Reading an antibody interface with Arabidopsis CutA

Target, chloroplastic protein CutA from Arabidopsis thaliana: MEESSKTVPSIVVYVTVPNREAGKKLANSIVQEKLAACVNIVPGIESVYEWEGKVQSDSEELLIIKTRQSLLEPLTEHVNANHEYDVPEVIALPITGGSDKYLEWLKNSTRN

Starting binder, an antibody Fv: VH: QVQLVQSGAEVKKPGASVKVSCKASGYTFTRYGIHWVRQAPGQGLEWMGRIFPRRGTAKYAPRLQDRVTMTRDTSTSTVYMELSSLRSEDTAVYYCARRGMFGDFYWGQGTTVTVSS VL: DVVMTQSPLSLPVTLGQPASISCKSSQSLVAPSGITNLNWFQQRPGQSPRRLIYEASNRSSGVPDRFSGSGSGTDFTLKISRVEAEDVGVYYCMQRLQGLYTFGQGTRLEIK

In silico complex, binder last:
């Protein structure tokens, strides 16, 4: 059934980066390797978290990565290997629906 | 502007230990791993290991794991590499290097360690 | 442990002529993601190493286009189409599969 379907199970993956230059490099690599159909780069985020008993804040940018569910593992490996952070944030959310044409394009733009 | 400033040159006798420091600035210290790479005179690069500053845990090259220890002090944004039971073969320039994208590095200036009897 | 073997170890080249450096790994450098984790570095006399090529064939920013990388799996090549005086130095391949890093022995390039 996989090859007869116009769409495939798809996900949105969030990855944070320290700045626009890092975001562009990683996004371009992800798309070039067909690990994702599209990456949005959202500037101006502030990440708030606790470390060593203190609340910390960093300025970052957010990558919103749209891809197949089946590519989560190789995408995660790619990000872990090539991101400059030691432990980058890589988390996925299911796409429960969307426009059929867009989801078909997502399937056709990514690795099988 | 990522900067890694290493401690000065050291002269040691065989059997001693050496501890080289690497002070980081210009970035969020705890987010990036720091690697150590050495280069003996006229010889190639040898990866010694890396430290994860957030937890202070390290991975070492198997050939050196019995003699090398990497630590960090988050309050001063400094990592340390200690090599024990020194031999003349350990004479080298020792570099710290911050993790970059796609296997790149931001290198410190290097620290010369000379082991002589 | 992954062993990286370079040849030749010494490479005297006439100015303006091409140069070729081979690097072989003891195991495949293709990650589970399908990406090849092979980089090339140049170390000029008295300087720290500089990355030239990443993922076997991608040229780093600011690296002249006379440098190119190729290969896959276990066999890799760095080529310089026309050697210039500034290219003198030692060239290293490096693998970083699974977060353990290994350099080749280095190839010393000199002008005849």
């Amino acid at each position: 059934m996989e090859e007869s379907s116009k769409t495939v199970p798809s996900i949105v993956v969030y990855v944070t980066v320290p700045n626009r230059e890092a975001g562009k490099k990683l996004a371009n690599s992800i798309v070039q390797e067909k690990l994702a159909a599209c990456v949005n780069i959202v500037p101006g985020i502030e990440s708030v978290y606790e470390w060593e008993g203190k609340v910390q804040s960093d300025s970052e940018e957010l990558l919103i990565i749209k891809t197949r569910q089946s590519l989560l593992e190789p995408l995660t490996e790619h990000v872990n290997a090539n991101h400059e952070y030691d432990v980058p944030e890589v988390i996925a959310l299911p796409i429960t629906g969307g426009s059929d044409k867009y989801l078909e394009w997502l399937k056709n733009s990514t690795r099988n | 502007q990522v900067q890694l400033v290493q401690s000065g040159a050291e002269v040691k006798k065989p059997g001693a230990s050496v501890k080289v420091s690497c002070k980081a600035s210009g970035y969020t210290f705890t987010r990036y791993g720091i690697h150590w790479v050495r280069q003996a005179p006229g010889q190639g690069l040898e990866w010694m290991g890396r430290i994860f500053p957030r937890r202070g845990t390290a991975k070492y090259a198997p050939r050196l794991q019995d003699r090398v220890t990497m630590t960090r002090d988050t309050s001063t944004s400094t990592v340390y590499m200690e090599l024990s039971s020194l031999r003349s073969e350990d004479t080298a320039v020792y570099y710290c290097a911050r993790r970059g994208m796609f296997g790149d590095f931001y290198w410190g200036q290097g620290t010369t360690v000379t082991v002589s009897s | 442990d992954v062993v990286m073997t370079q040849s030749p170890l010494s490479l005297p080249v006439t100015l303006g002529q091409p140069a070729s450096i081979s690097c072989k790994s003891s195991q495949s450098l293709v990650a589970p993601s399908g990406i090849t984790n092979l980089n090339w570095f140049q170390q000029r006399p008295g300087q720290s190493p500089r990355r030239l090529i990443y993922e076997a064939s991608n040229r780093s920013s600011g690296v002249p286009d006379r440098f190119s990388g190729s290969g896959s799996g276990t066999d890799f090549t760095l080529k310089i189409s026309r050697v210039e005086a500034e290219d003198v130095g030692v060239y290293y391949c490096m693998q970083r599969l699974q977060g353990l890093y290994t350099f080749g022995q280095g190839t010393r390039l000199e002008i005849k």

The site has a helical side, including target K25, L26, S29, E33, E77, H78, A81 and N82, and a side of strands and loops, where aromatic W51 and Y85 lie among acidic D58, E60, E84 and D86. Numbering is sequential along each chain and follows no antibody scheme.

Every structure and binding effect here is computed, not measured. Each trial makes swaps in the incumbent, the best design so far, which at first is the starting Fv.

1. What is the net effect on binding of heavy-chain M101V + light-chain I35A + R96Y? A slight predicted gain. In CDR-H3, valine keeps methionine's contact with target A22 and E84 but no longer reaches K25 or L26. In CDR-L1, alanine stays against target E33 and leaves H78. In CDR-L3, tyrosine preserves the hydrogen bond to target N82 but not the one to the A81 backbone. These lost contacts do not readily explain a gain. All three swaps carry forward.

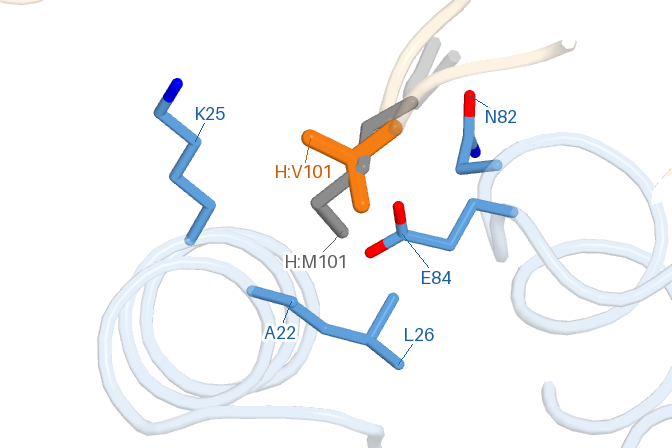
Heavy-chain M101V, with the old side chain in gray, the new in orange, and target A22, K25, L26 and E84 in blue. Throughout, dashed lines are the polar contacts of just the one model drawn; some don't hold up in repeat predictions, and the text doesn't count them.

2. How is the favourability of binding affected by heavy-chain T28R + R99K + F102G? It is predicted to fall sharply, and the incumbent stays. In the incumbent, T28 of CDR-H1 hydrogen-bonds to target D58. In CDR-H3, R99 bonds to the target backbone at N80, A81 and H83, while F102 rests against target K25, L26, S29 and N82. The variant cannot be placed reliably, so its contacts are unknown.

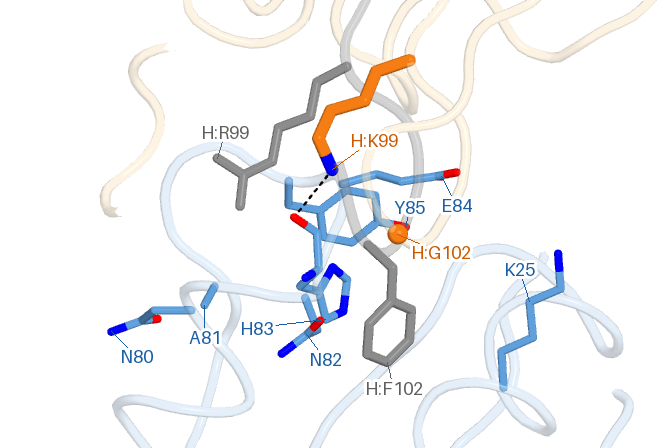
Heavy-chain R99K + F102G with target K25 and N80 through Y85.

3. Assume heavy-chain T30I + light-chain P32S are introduced. Is binding predicted to drop? No, it is predicted to stay about level, and neither swap is kept. In CDR-H1, isoleucine lies against target W51 as threonine does. In CDR-L1, serine replaces proline's packing against target E77 with a hydrogen bond, and its backbone bonds to target R111. New hydrogen bonds may gain little when water could satisfy the same groups.

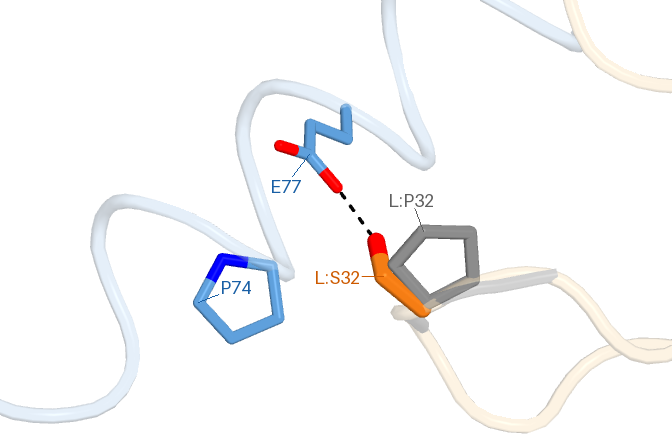
Light-chain P32S with target P74 and E77.

4. How would heavy-chain G100S + light-chain A35N change the interaction? It would be expected to weaken, so the incumbent holds. Serine in CDR-H3 only grazes target E84, as glycine does. Asparagine keeps alanine's contact with target E33 and adds hydrogen bonds to S29 and H78, but heavy-chain R31 loses target Y49 and light-chain Y54 loses target K25. The added bonds may not repay the cost of fitting in a larger polar group.

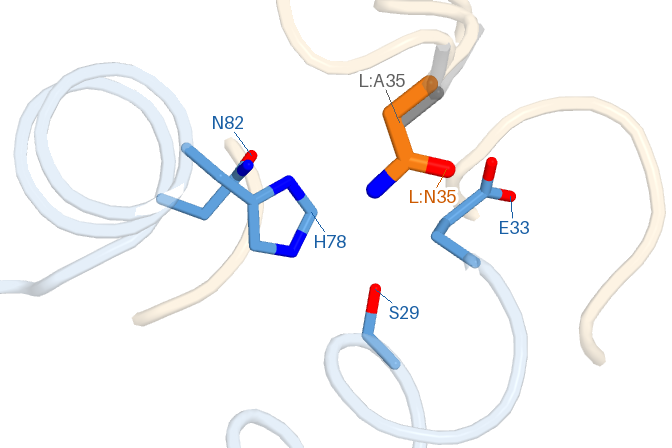
Light-chain A35N with target S29, E33 and H78.

5. Does heavy-chain F52S + light-chain P32R improve binding? Yes, slightly, by prediction, and this becomes the incumbent. In CDR-H2, serine hydrogen-bonds to target D86 where phenylalanine only presses against it, and heavy-chain R50 gains a salt bridge to the same aspartate. Light-chain R32 adds a salt bridge to the existing contact with target E77. Both swaps give a carboxylate a polar partner, which plausibly helps, though their shares cannot be separated.

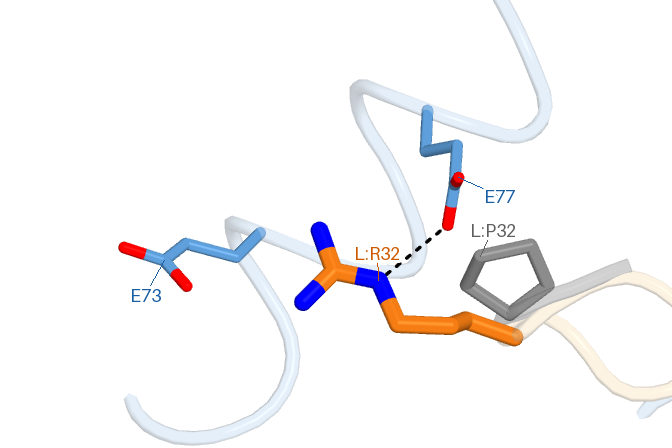
Light-chain P32R with target E73 and E77.

6. What is the net effect of heavy-chain F102D + light-chain N37T? A large predicted loss in binding, and both are dropped. Aspartate keeps the backbone hydrogen bond to target N82 but loses the ring's contacts with K25, L26 and S29. A short, charged side chain probably suits this partly nonpolar patch poorly. In CDR-L1, threonine gives up asparagine's faint touch on target A81 and N82.

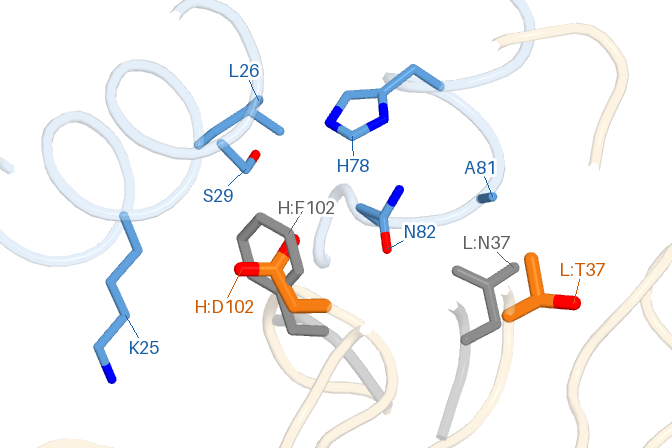
Heavy-chain F102D + light-chain N37T with target K25, L26, S29, A81 and N82.

7. How does the favourability of binding respond to heavy-chain R31M + R50L? It is computed to be about unchanged, so the incumbent remains. In CDR-H1, methionine gives up arginine's salt bridges to target D58 and E60 and trades Y49 for W51, while retaining Y85 and the backbone bond to D86. Leucine loses the salt bridge to target D86. Either these charge pairs contribute little, or new hydrogen bonds from heavy-chain T30 to target W51 and E52 help compensate.

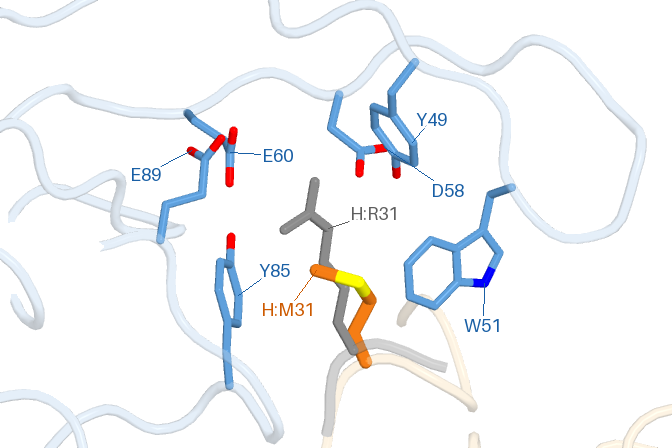
Heavy-chain R31M with target Y49, W51, D58, E60 and Y85.

8. Given heavy-chain T28S + light-chain R32S + A35T, is binding predicted to drop? Yes, it is, and the incumbent stands. Heavy-chain S28 loses the hydrogen bond to target D58. Light-chain S32 offers target E77 a hydrogen bond in place of a salt bridge, and T35 reaches beyond target E33 to H78. The lost charge and the added bulk in CDR-L1 are both plausible causes.

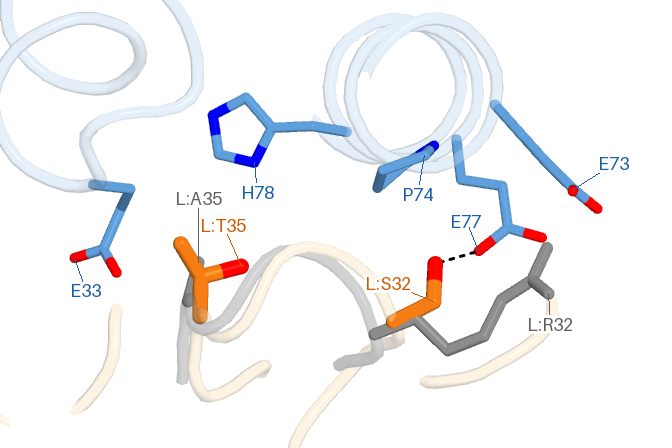
Light-chain R32S + A35T with target E33, E73, E77 and H78.

9. How would light-chain R32S + A35N + Y96N alter the interaction? It is modelled as much weaker, and nothing is kept. Serine again replaces the salt bridge to target E77 with hydrogen bonding. N35 leaves target E33 for H78, and N96 lacks tyrosine's hydrogen bond to target N82, only brushing A81. Several disturbances along the helical side may add up.

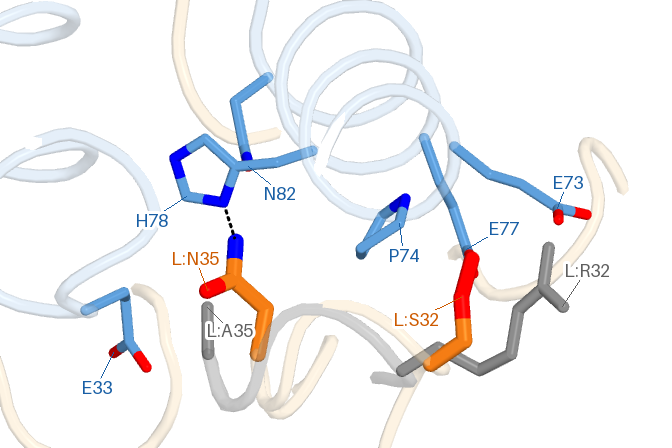
Light-chain R32S + A35N with target E33, E77, H78 and N82.

10. Is heavy-chain R31F + F102D an improvement? No, it is a large predicted regression, leaving the incumbent in place. The swaps remove the arginine that pairs with target D58 and E60 and the ring that covers target K25, L26 and S29. No dependable pose emerges, so new contacts cannot be read. F102D, shared with trial 6, is the likelier cause.

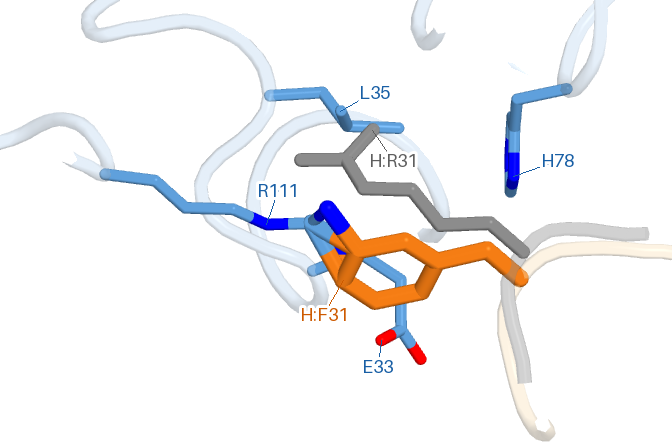
Heavy-chain R31F, with the old binder laid onto the new pose, beside target E33, L35, H78 and R111.

11. What net effect do heavy-chain S52H + F102Q + light-chain Y54D have? A large loss in predicted binding, so none carries forward. Histidine keeps the hydrogen bond to target D86 and adds contact with V87. Glutamine holds target N82 but releases K25, L26 and S29, and the light-chain framework swap removes a marginal contact with target K25. Glutamine is neutral, so losing the ring may matter even when no charge replaces it.

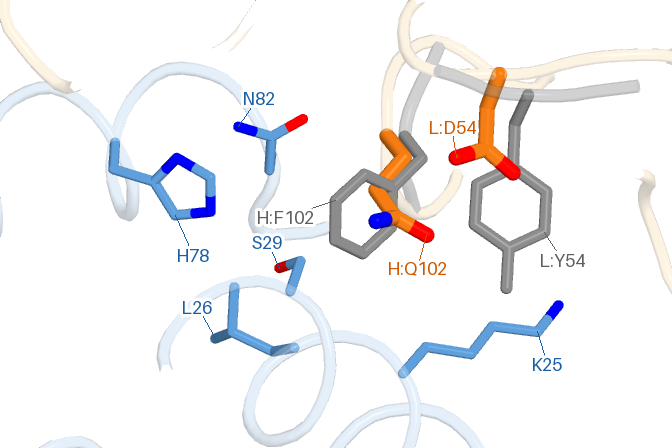
Heavy-chain F102Q + light-chain Y54D with target K25, L26, S29 and N82.

12. What happens to the favourability of binding with heavy-chain R31M + G100M + F102W? It is predicted to fall steeply, and the incumbent stays. M31 loses the salt bridges to target D58 and E60, while M100, like glycine, scarcely meets target H83 and E84. Tryptophan keeps phenylalanine's partners and adds a hydrogen bond to target N82, so its contacts do not explain the fall. Nearby heavy-chain R99 shifts from target A81 and E84 to Y85, suggesting that extra bulk distorts CDR-H3.

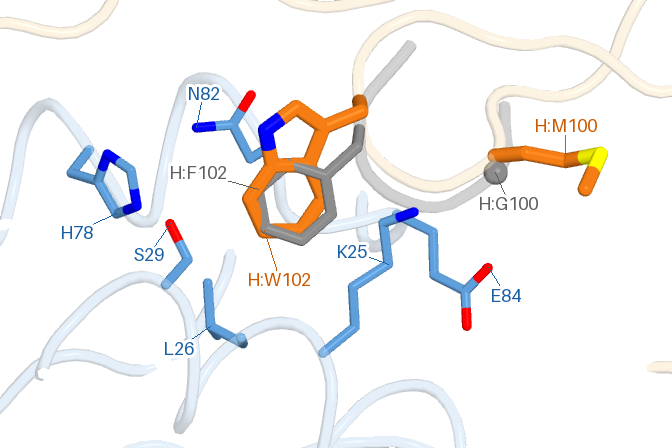
Heavy-chain G100M + F102W with target K25, L26, S29, N82 and E84.

13. Suppose heavy-chain R31V + F102Y + light-chain G34H are made. Is binding predicted to drop? Yes, by a lot, and all are discarded. Valine removes the charge facing target D58 and E60. Tyrosine adds a hydroxyl to the ring beside target L26, and histidine replaces a CDR-L1 glycine that skims target E33 and R111. Crowding is possible, but no trustworthy pose is available to show it.

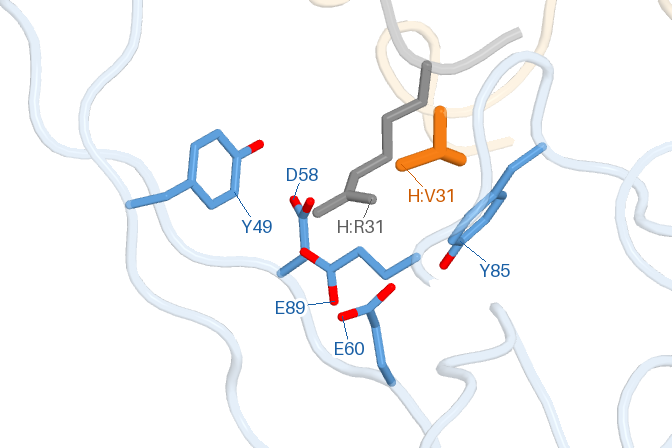
Heavy-chain R31V with target Y49, D58, E60 and Y85.

14. How would heavy-chain T30I + light-chain R32P + N37K change the interaction? They are predicted to weaken it, so the incumbent holds. Isoleucine keeps contact with target W51, and lysine turns a faint contact into hydrogen bonds with target H78 and N82. Proline still meets target E77 but cannot form a salt bridge. As in trials 8 and 9, losing light-chain R32 is a reasonable suspect.

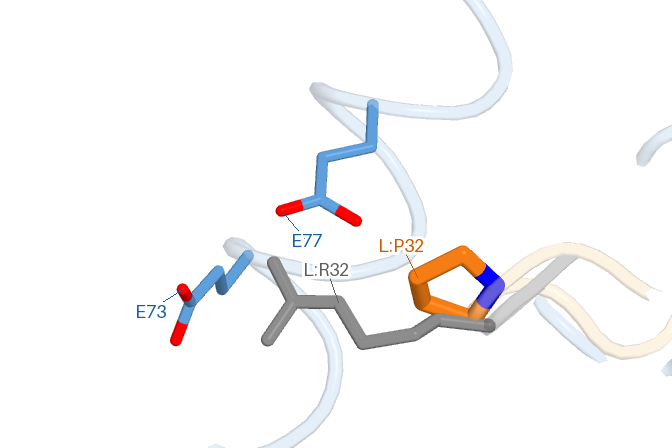
Light-chain R32P with target E73 and E77.

15. Does heavy-chain T30I + G100T + light-chain Y96H represent an improvement? No, predicted binding is about the same, and the swaps are not kept. I30 stays against target W51. T100 gains a hydrogen bond to target E84, but heavy-chain R99 loses its contact there, and light-chain H96 lacks tyrosine's bond to target N82. The gains and losses may cancel.

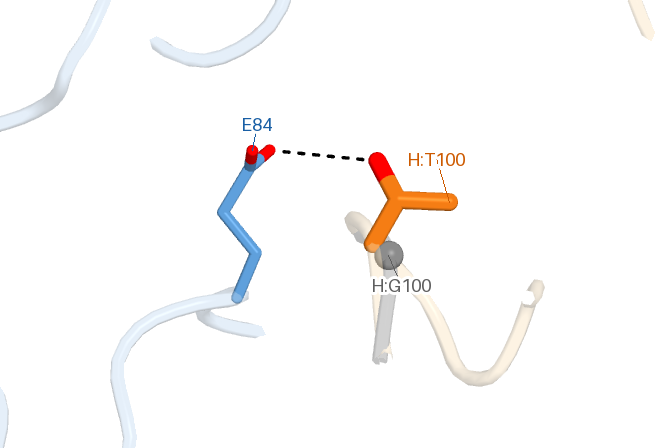
Heavy-chain G100T with target E84.

16. What is the net effect of heavy-chain R54Y + G100H + light-chain E55S? Essentially none is predicted, and the incumbent remains. In CDR-H2, tyrosine takes over arginine's contact with target W51; both have flat groups suited to lying against an indole ring. Histidine gains a hydrogen bond to target E84, while serine in CDR-L2 loses glutamate's bond to target S29, perhaps an even trade.

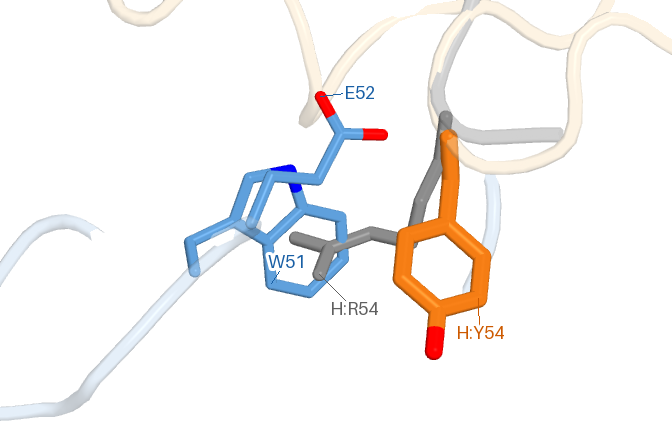
Heavy-chain R54Y with target W51 and E52.

17. How is the favourability of binding affected by heavy-chain T28S + R99K? It is computed to be largely unaffected, so the incumbent stays. Serine loses the hydrogen bond to target D58. Lysine still meets target E84 and the H83 backbone, but lets go of N80 and A81. A long cationic side chain seems sufficient here, which points to F102G or T28R as the trouble in trial 2.

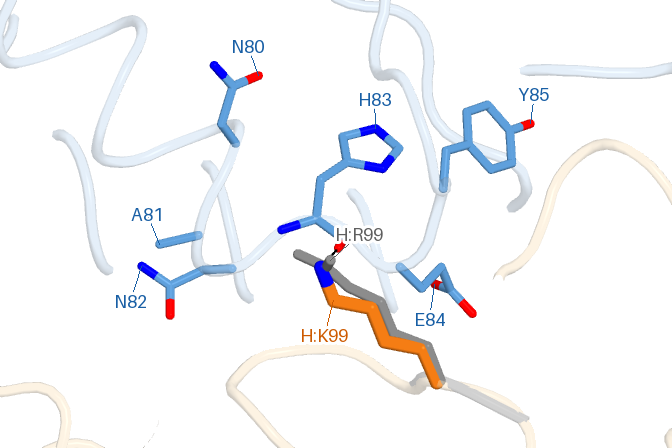
Heavy-chain R99K with target N80 through Y85.

18. Assume heavy-chain P53I + G103L + light-chain N37Y are introduced. Is binding predicted to drop? No, it is predicted to rise, and this variant becomes the incumbent. Where asparagine hardly reaches the target, tyrosine hydrogen-bonds to target H78 and rests against A81. I53 in CDR-H2 adds a faint contact with target W51, and L103 in CDR-H3 newly brushes target A81 and N82. Light-chain Y96 also settles against target N82. Better filling around this helix is a likely reason, although no swap is tested alone.

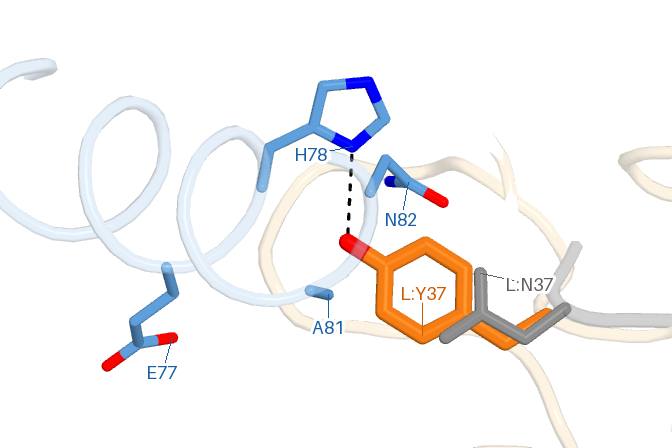
Light-chain N37Y with target H78, A81 and N82.

19. How would heavy-chain R54V + light-chain A35Y + E55Q affect the interaction? It is expected to weaken, and the incumbent stands. Valine keeps contact with target W51. Y35 leaves target E33 for H78, A81 and N82, Q55 loses the hydrogen bond to target S29, and light-chain R32 loses its salt bridge to target E77. The large ring may push CDR-L1 out of its preferred position.

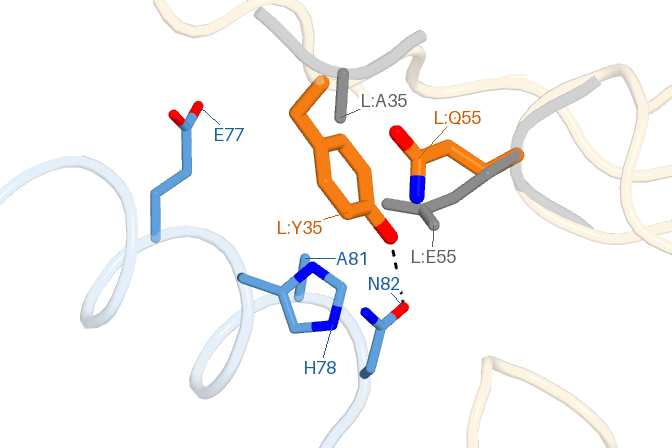
Light-chain A35Y + E55Q, with the old binder laid onto the new pose, beside target E77, H78, A81 and N82.

The best design overall comes from trial 18 and is predicted to bind far better than the start. It carries heavy-chain F52S + P53I + M101V + G103L and light-chain P32R + I35A + N37Y + R96Y.

Its sequence: VH: QVQLVQSGAEVKKPGASVKVSCKASGYTFTRYGIHWVRQAPGQGLEWMGRISIRRGTAKYAPRLQDRVTMTRDTSTSTVYMELSSLRSEDTAVYYCARRGVFLDFYWGQGTTVTVSS VL: DVVMTQSPLSLPVTLGQPASISCKSSQSLVARSGATYLNWFQQRPGQSPRRLIYEASNRSSGVPDRFSGSGSGTDFTLKISRVEAEDVGVYYCMQYLQGLYTFGQGTRLEIK

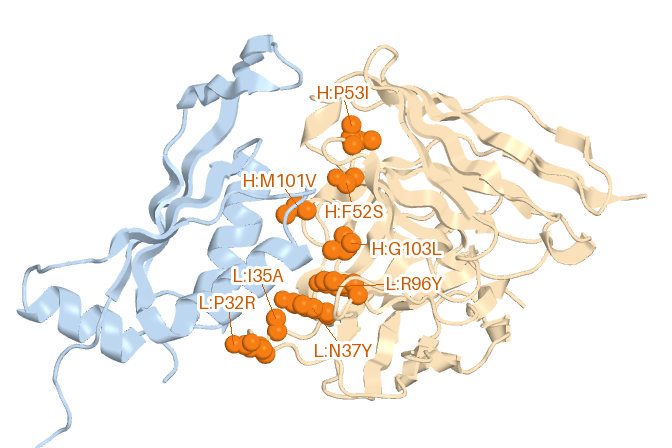
The whole final complex, with the target in pale blue, the binder in pale orange, and side chains that differ from the start as orange spheres.

What does CutA want from a binder? The swaps come in groups, so each preference is an inference. Above all, the predictions favor phenylalanine at heavy-chain 102, against target K25, L26, S29 and N82. Every variant that replaces it fares far worse, even with tyrosine or tryptophan.

On the light chain, they favor arginine at 32 facing target E73 and E77, a small alanine at 35 beside target E33, and tyrosines at 37 and 96 that combine packing with hydrogen bonds around target H78, A81 and N82. On the heavy chain, the favored design offers serine at 52 to target D86 and a long cation at 99 to the target backbone near H83. Heavy-chain 30, 31, 50, 54 and 100 each accept some change without predicted gain or loss.

The predictions argue against replacing heavy-chain F102, enlarging light-chain A35 or removing the charge of light-chain R32. They also caution against adding a hydrogen bond at the expense of a good existing fit.